A tryptophan in a loop of the bacterial broad specificity phosphatase PhoE is the landmark of this binding site, offering its large aromatic ring to a 64-residue minibinder.

The target sequence is: MTWCAYLTHPEVLIDQDVPVPEWGLSETGRERATKATFLPFAKDIRQVISSAERKALETAQVFAGRLGVFQRALPFLHENDRSATGFLPPEEFEQTADLFFAEPHTSARGWERAIDAQDRIVNGVKSALRHIPEADPVLFVGHGAVGTLLMCHLMATPISRHHDQRRGGSWYRFEKSWLMTQAGRNLAWTDL

The starting binder is: MEELIKKLIKEVEEKGSVKFKFNEPNAKGEIVKEKDTTDDYTAYKILIKDGDFDYFQVIWVKKQ

A model of the two together, with the target as the first chain:
Amino acid sequence: MTWCAYLTHPEVLIDQDVPVPEWGLSETGRERATKATFLPFAKDIRQVISSAERKALETAQVFAGRLGVFQRALPFLHENDRSATGFLPPEEFEQTADLFFAEPHTSARGWERAIDAQDRIVNGVKSALRHIPEADPVLFVGHGAVGTLLMCHLMATPISRHHDQRRGGSWYRFEKSWLMTQAGRNLAWTDL
Amino acid sequence: MEELIKKLIKEVEEKGSVKFKFNEPNAKGEIVKEKDTTDDYTAYKILIKDGDFDYFQVIWVKKQ
């Protein structure tokens, strides 16, 4: 029927005195989000929906504020849960993320399985749309890993890290009907 | 660019990676220089863990 966009939050302000969940957008991230509100697709958005994480809320607020539309937060749109591990050095983190995507039915080091995270984000987006006029274009604001998992579903392809974004602050557009169909499609992240 | 990130990038350019800490003992981070993404930009990965919460970010910084 009509379309959605999925957009990941850009750069956050890293603050040594504030817990990670409370970080909002950095000045750079806010500038990139603000610039994105001038993209051709943005003027048609009628609904803005985000995860409940502070960084996604602030990104959504930039769009909703400029467009004069309301925003809503849905907690189940959160990033994949990696809480099972402590700090991992970069090489070890990347190996774990590779396994997460490569073996979607396996819990990589106790992380949420990619297949479970995919099911959660797909059903979360469907549930959000259930109460929105079919003709209203919707902006979803969220996170890279679940955003890539959603993309794989929309393209009807196996879960793969090959489809990951290059950096935070990226987006793609899709038709609402693609959530329910099984046809192959091409999607790619666009940098903000 | 935030002053913390500027300081960390300077150090990363000398060392390849830099570990950093937050208010003791709650959070740890590491920043790593990655390959150039274009002729004009260098990518850096930032990994942070704060108890059960984590953050991962790739930033692009214009070359000088």

All structures and outcomes here are computed from modelled interfaces, not measured.

At the start, the binder's Phe22, Ile48 and Tyr55 gather around that tryptophan, Trp23. Other binder side chains meet a stretch of the target running from Arg82 to Glu94, and a patch around its Arg167. Each mutant carries one or more swaps in the binder and is made from, and compared with, the running best, initially the starting design.

## Mutant 1: Gly29Asp and Glu30Leu

With Gly29Asp and Glu30Leu, the design is predicted to bind worse. In the binder's second strand, Gly29 only grazes the target's Phe87, while Glu30 rests against Phe87 and Pro90. Leucine might seem suited to these nonpolar rings, but the mutant cannot be placed reliably on the target. Either the loss of glutamate or the loss of glycine's backbone freedom could be responsible.

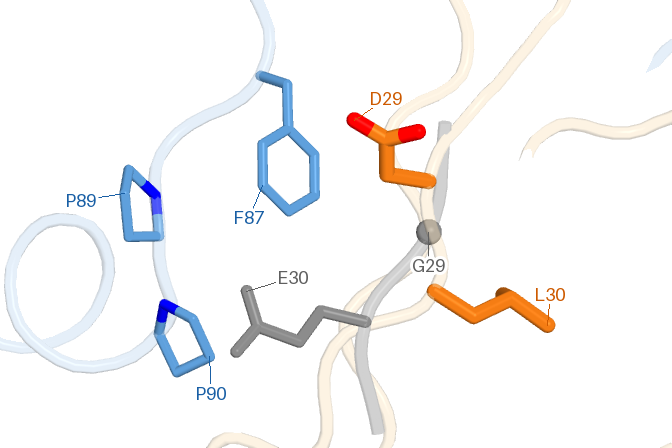
Gly29Asp and Glu30Leu near the target's Phe87, Pro89 and Pro90, with old side chains gray, new ones orange and target residues blue. Only one of the repeated predictions is pictured each time, with dashes for its possible hydrogen bonds; the text goes by what most predictions agree on, which may be fewer bonds.

## Mutant 2: Glu30Thr

Glu30Thr alone makes predicted affinity far lower. No dependable bound arrangement emerges. Threonine is short and branched, so it may lack the reach that lets glutamate lie along the target's Phe87 and Pro90. Even a charged residue can contribute packing through its carbon stem.

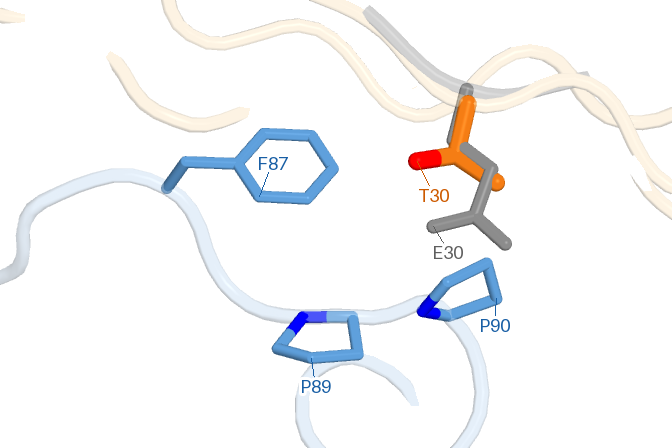
Glu30Thr beside the target's Phe87, Pro89 and Pro90.

## Mutant 3: Leu4Val and Asp54Glu

The pair Leu4Val and Asp54Glu is inferior by the score. Leu4, in the binder's first helix, touches the target's Ile14 and Gln16, and Asp54, in the fourth strand, forms a salt bridge with the target's Arg82. Both swaps preserve chemistry but alter length, suggesting a problem of fit, although the mutant's contacts are too uncertain to say where.

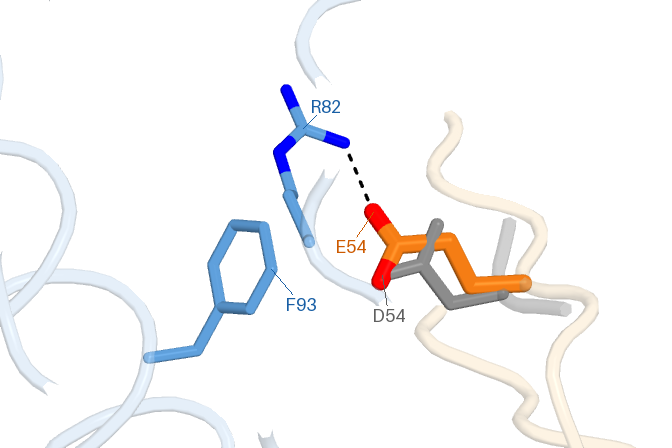
Asp54Glu with the target's Arg82 and Phe93.

## Mutant 4: Tyr55Val

The Tyr55Val mutant is predicted to bind far worse. From the fourth strand, tyrosine nestles among the target's His9, Val12, Trp23 and Lys55. With valine, the binder finds no convincing position, probably because so small a side chain cannot span the surface that the ring covers.

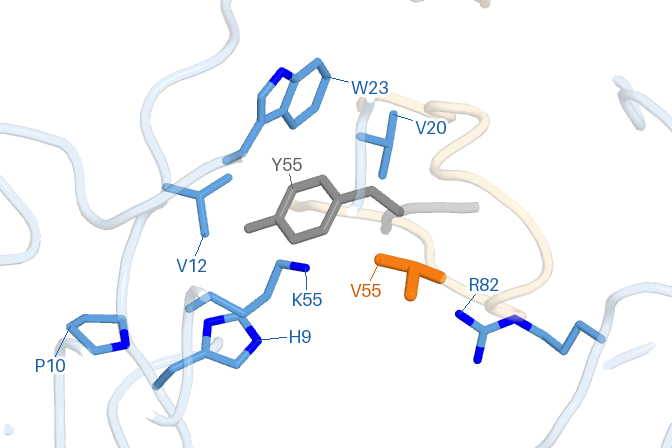
Tyr55Val among the target's His9, Val12, Trp23 and Lys55.

## Mutant 5: Lys28Leu and Gln57Arg

Predicted affinity is much lower with Lys28Leu and Gln57Arg. The binder's Lys28, in the second strand, lies against the target's Phe87, and its Gln57, in the fourth, hydrogen-bonds to the backbone of the target's Val12. A longer, charged arginine may be unable to reproduce that bond, but the new contacts are unresolved and neither swap is tested alone.

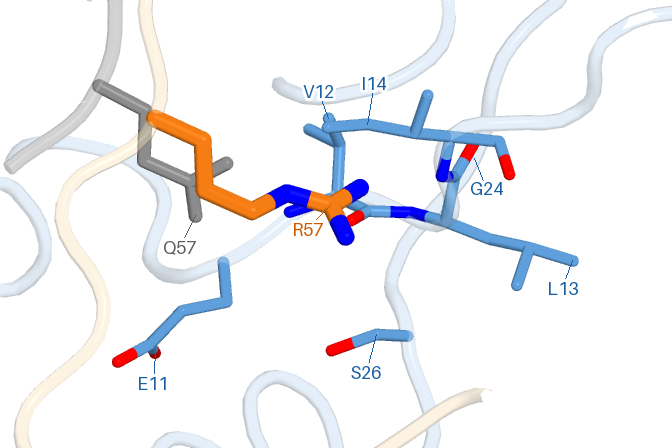
Gln57Arg near the target's Glu11, Val12 and Ile14.

## Mutant 6: Phe22Gln

Phe22Gln is far inferior by the score. Phe22 reaches from a binder loop to the target's Ile14, Asp15, Gln16 and Trp23. The mutant yields no trustworthy complex, and a flexible polar amide is presumably a poor substitute for a flat, nonpolar ring here.

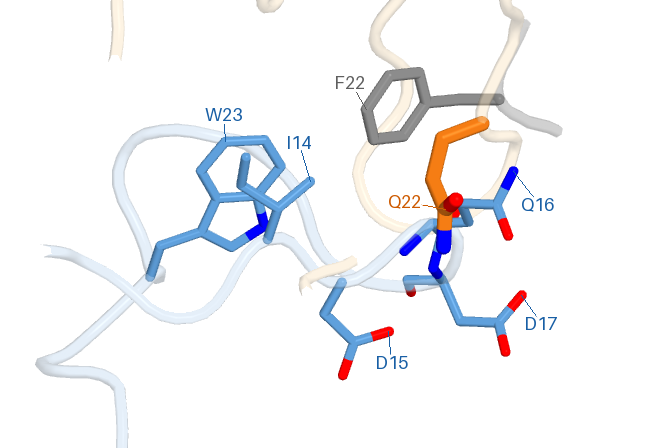
Phe22Gln beside the target's Ile14, Asp15, Gln16 and Trp23.

## Mutant 7: Phe22Arg, Lys49Ile and Trp60Phe

Together, Phe22Arg, Lys49Ile and Trp60Phe lower predicted affinity sharply. Besides removing the Phe22 ring, they replace Lys49, which hydrogen-bonds from the third strand to the target backbone at Arg82 and Thr85. They also shrink Trp60, which lies in the fourth strand against the target's Arg166, Arg167 and Asp191. With several patches disturbed and no reliable placement, the blame cannot be divided.

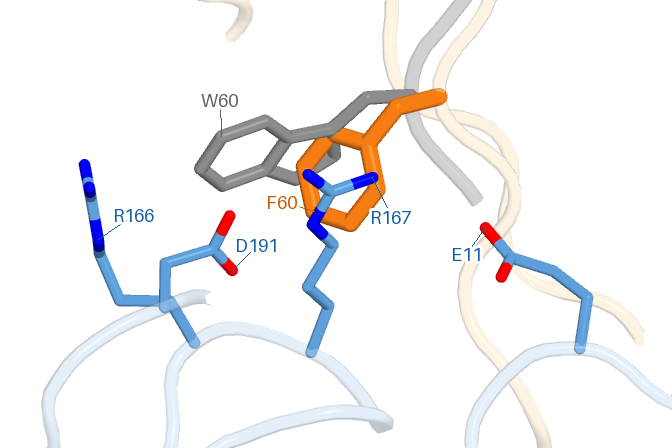
Trp60Phe with the target's Arg166, Arg167 and Asp191.

## Mutant 8: Phe22Trp

With Phe22Trp, the binder is predicted to bind much worse. Its position on the target is again uncertain. Since tryptophan, like glutamine, fails to stand in for phenylalanine, the space by the target's Ile14 and Trp23 appears to select for size and shape as well as aromatic character.

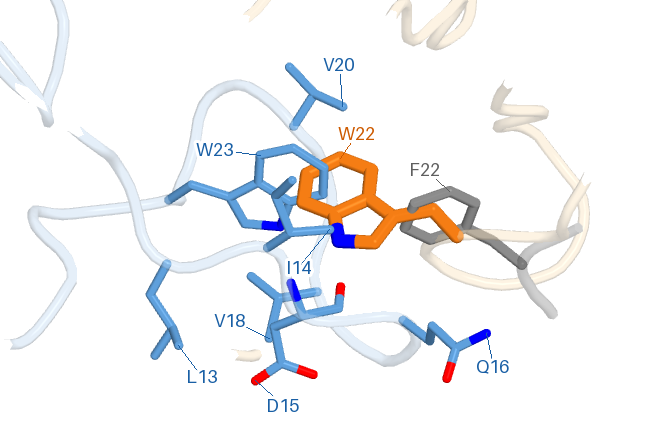
Phe22Trp near the target's Ile14, Gln16 and Trp23.

## Mutant 9: Glu30Lys and Asp54Lys

The charge reversals Glu30Lys and Asp54Lys give far lower predicted affinity. Lysine at binder position 54 would put a positive charge by the target's Arg82, where aspartate offers attraction, and the other swap may upset packing on the target's Phe87 and Pro90. Both explanations are inferences, as no clear complex forms in the model.

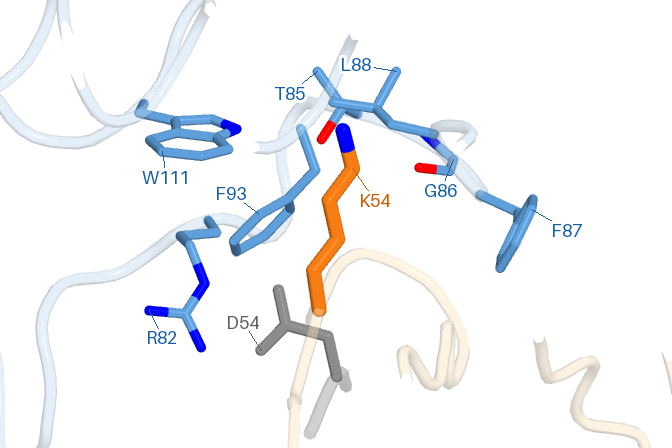
Asp54Lys among the target's Arg82, Thr85, Phe87 and Phe93.

## Mutant 10: Ile48Met, Asp50Met and Phe53Leu

By the score, the combination of Ile48Met, Asp50Met and Phe53Leu is greatly inferior. Ile48, in the third strand, touches the target's Ile14 and Trp23. In the following binder loop, Asp50 hydrogen-bonds to the backbone of the target's Val20, and Phe53 leans on the target's Pro21. Methionine is unlikely to preserve aspartate's bond, but without a settled structure this is only one possible cause.

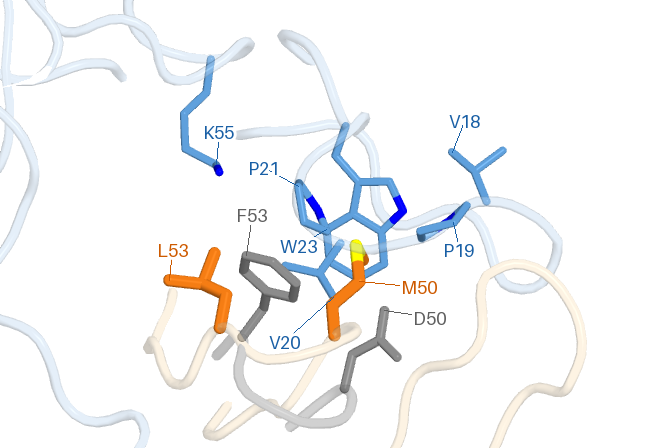
Asp50Met and Phe53Leu by the target's Val20, Pro21 and Trp23.

## Mutant 11: Ile48Val

The Ile48Val mutant is predicted to bind better, and it becomes the running best. Valine keeps the contact with the target's Trp23 and gives up the one with Ile14. It retains the branched, nonpolar shape that suits a strand, with one carbon fewer. That trimming may ease crowding, though the contacts alone do not explain the gain.

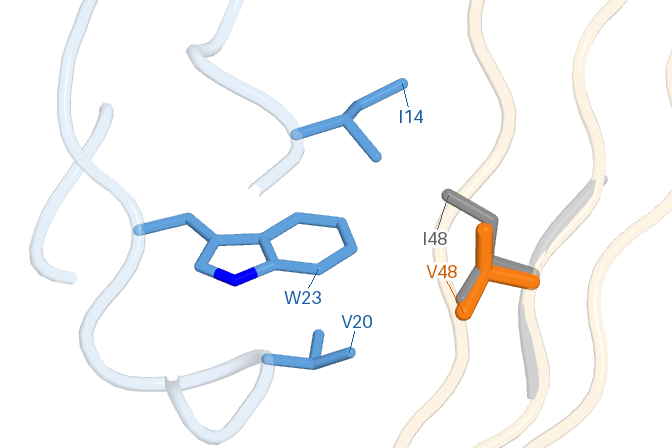
Ile48Val beside the target's Ile14, Val20 and Trp23.

## Mutant 12: Leu4Tyr

Adding Leu4Tyr lowers predicted affinity, so the running best keeps Ile48Val alone. Whereas leucine touches the target's Ile14 and Gln16, tyrosine meets its Glu31, Thr34, Lys35 and Phe38, because the binder now sits differently. These contacts belong to another arrangement and should not be read as additions to the existing interface.

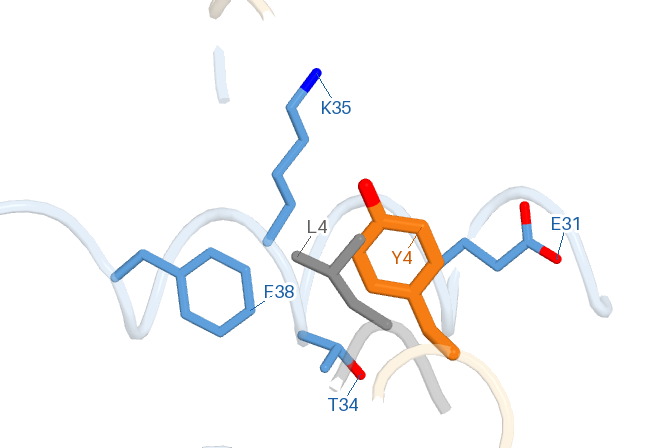
Leu4Tyr with the target's Glu31, Thr34, Lys35 and Phe38.

## Mutant 13: Phe20Ala and Lys49Leu

A binder carrying Phe20Ala and Lys49Leu is predicted to bind far worse. Phe20, in the first strand, only brushes the target's Ile14 and Gln16, but its ring might support the binder's own fold. Leucine at position 49 would bring a purely nonpolar side chain to the target backbone near Thr85. The modelled complex is too doubtful to distinguish these possibilities.

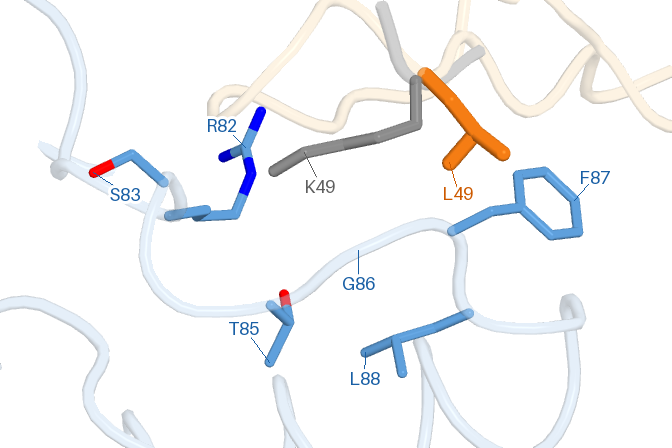
Lys49Leu near the target's Arg82, Thr85, Gly86 and Phe87.

## Mutant 14: Leu4Tyr, Phe53Met and Asp54Asn

The combination of Leu4Tyr, Phe53Met and Asp54Asn is superior by the score, and all three swaps join Ile48Val in the running best. This time Tyr4 rests on the target's Gln16, while Met53 covers the target's Val20 and Pro21 as phenylalanine does in the parent. Asn54 gives up the salt bridge but stays against the target's Arg82, hydrogen-bonding to it through the binder backbone and also bonding to the target's Thr85.

Nearby, the binder's Tyr55 gains contact with the target's Val20, and its Phe56 with Arg82. There are apparent costs too: Lys49 loses its bond to the target's Arg82 backbone, and the binder's Glu34 approaches the target's similarly charged Glu94. No single swap can take the credit, and the contrast with Leu4Tyr alone shows that a swap that loses by itself can belong to a winning set.

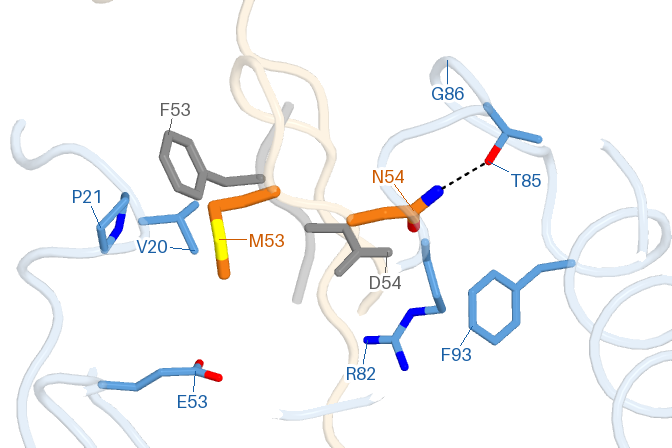
Asp54Asn and Phe53Met with the target's Val20, Pro21, Arg82 and Thr85.

## Mutant 15: Glu2Ile and Lys21Ala

Glu2Ile with Lys21Ala leaves predicted affinity far lower, and neither is kept. Glu2, in the first helix, touches the target's Leu13, and the backbone of the binder's loop residue Lys21 hydrogen-bonds to the target's Gln16. In principle both contacts could survive these swaps, so they do not readily explain why the mutant lacks a credible placement.

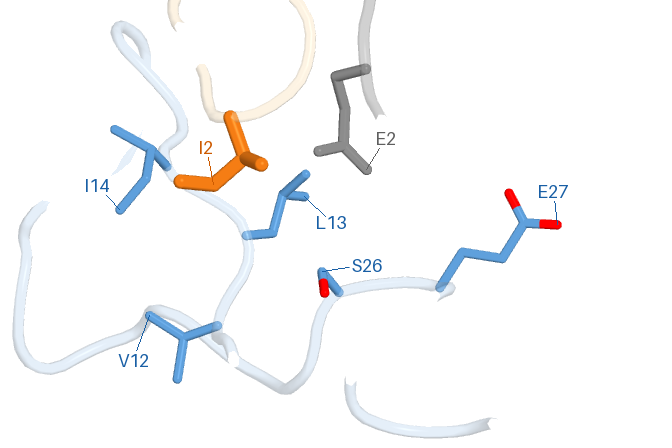
Glu2Ile near the target's Leu13, Ser26 and Glu27.

## Mutant 16: Ile5Val and Lys49Asp

Ile5Val with Lys49Asp gives higher predicted affinity, and both enter the running best. In the first helix, Val5 meets the target's Ile14, where isoleucine has no lasting target contact. Asp49 still lies against the target's Gly86 and Phe87 but lacks lysine's bond to the Thr85 backbone, so neither that bond nor the positive charge appears essential.

The binder's Asn54 also trades its bond to the target's Thr85 for one to Arg82, and its Gln57 shifts its packing from the target's Ile14 to Val12. Either swap could drive the gain, perhaps through these adjustments.

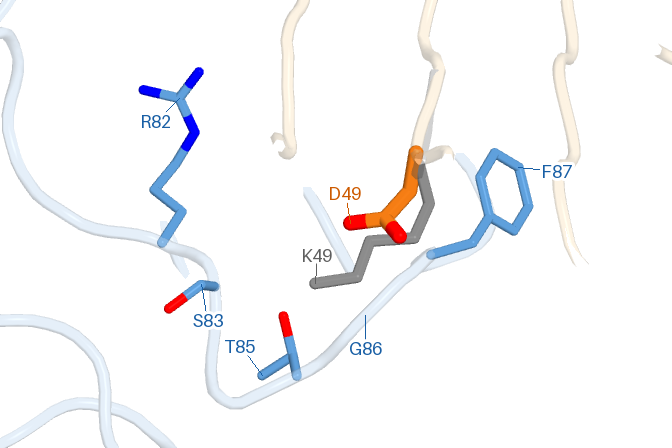
Lys49Asp beside the target's Arg82, Thr85, Gly86 and Phe87.

## The resulting design

Mutant 16 is the overall best and is predicted to bind far better than the start. It carries Leu4Tyr, Ile5Val, Ile48Val, Lys49Asp, Phe53Met and Asp54Asn.

Its sequence is: MEEYVKKLIKEVEEKGSVKFKFNEPNAKGEIVKEKDTTDDYTAYKILVDDGDMNYFQVIWVKKQ

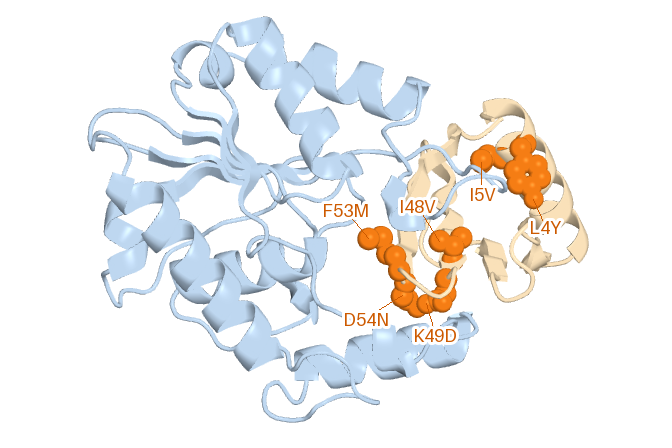
The whole final complex, with the target pale blue, the binder pale orange and side chains that differ from the start as orange spheres.

## What PhoE wants from a binder

The predictions favor closely fitted side chains around the target's Trp23: phenylalanine at binder position 22, valine at 48 and tyrosine at 55. Single swaps support each choice, and also favor glutamate over threonine at binder position 30, against the target's Phe87 and Pro90.

Other preferences rest on combined swaps and are less certain. Along the target's Arg82 to Phe87 stretch, the predictions favor short polar residues, the binder's Asp49 and Asn54, while its nonpolar Met53 covers the target's Val20 and Pro21. The binder's Tyr4 and Val5 meet the target's Gln16 and Ile14. The best design also retains Asp50 and Gln57 for hydrogen bonds to the target backbone, and the broad ring of Trp60 against the target's Arg166 and Arg167.

The clearest things to avoid in the binder are a polar or oversized residue at 22 and a short, branched one at 30 or 55. More tentatively, the predictions disfavor a purely nonpolar side chain at 49 and a long, charged one at 54.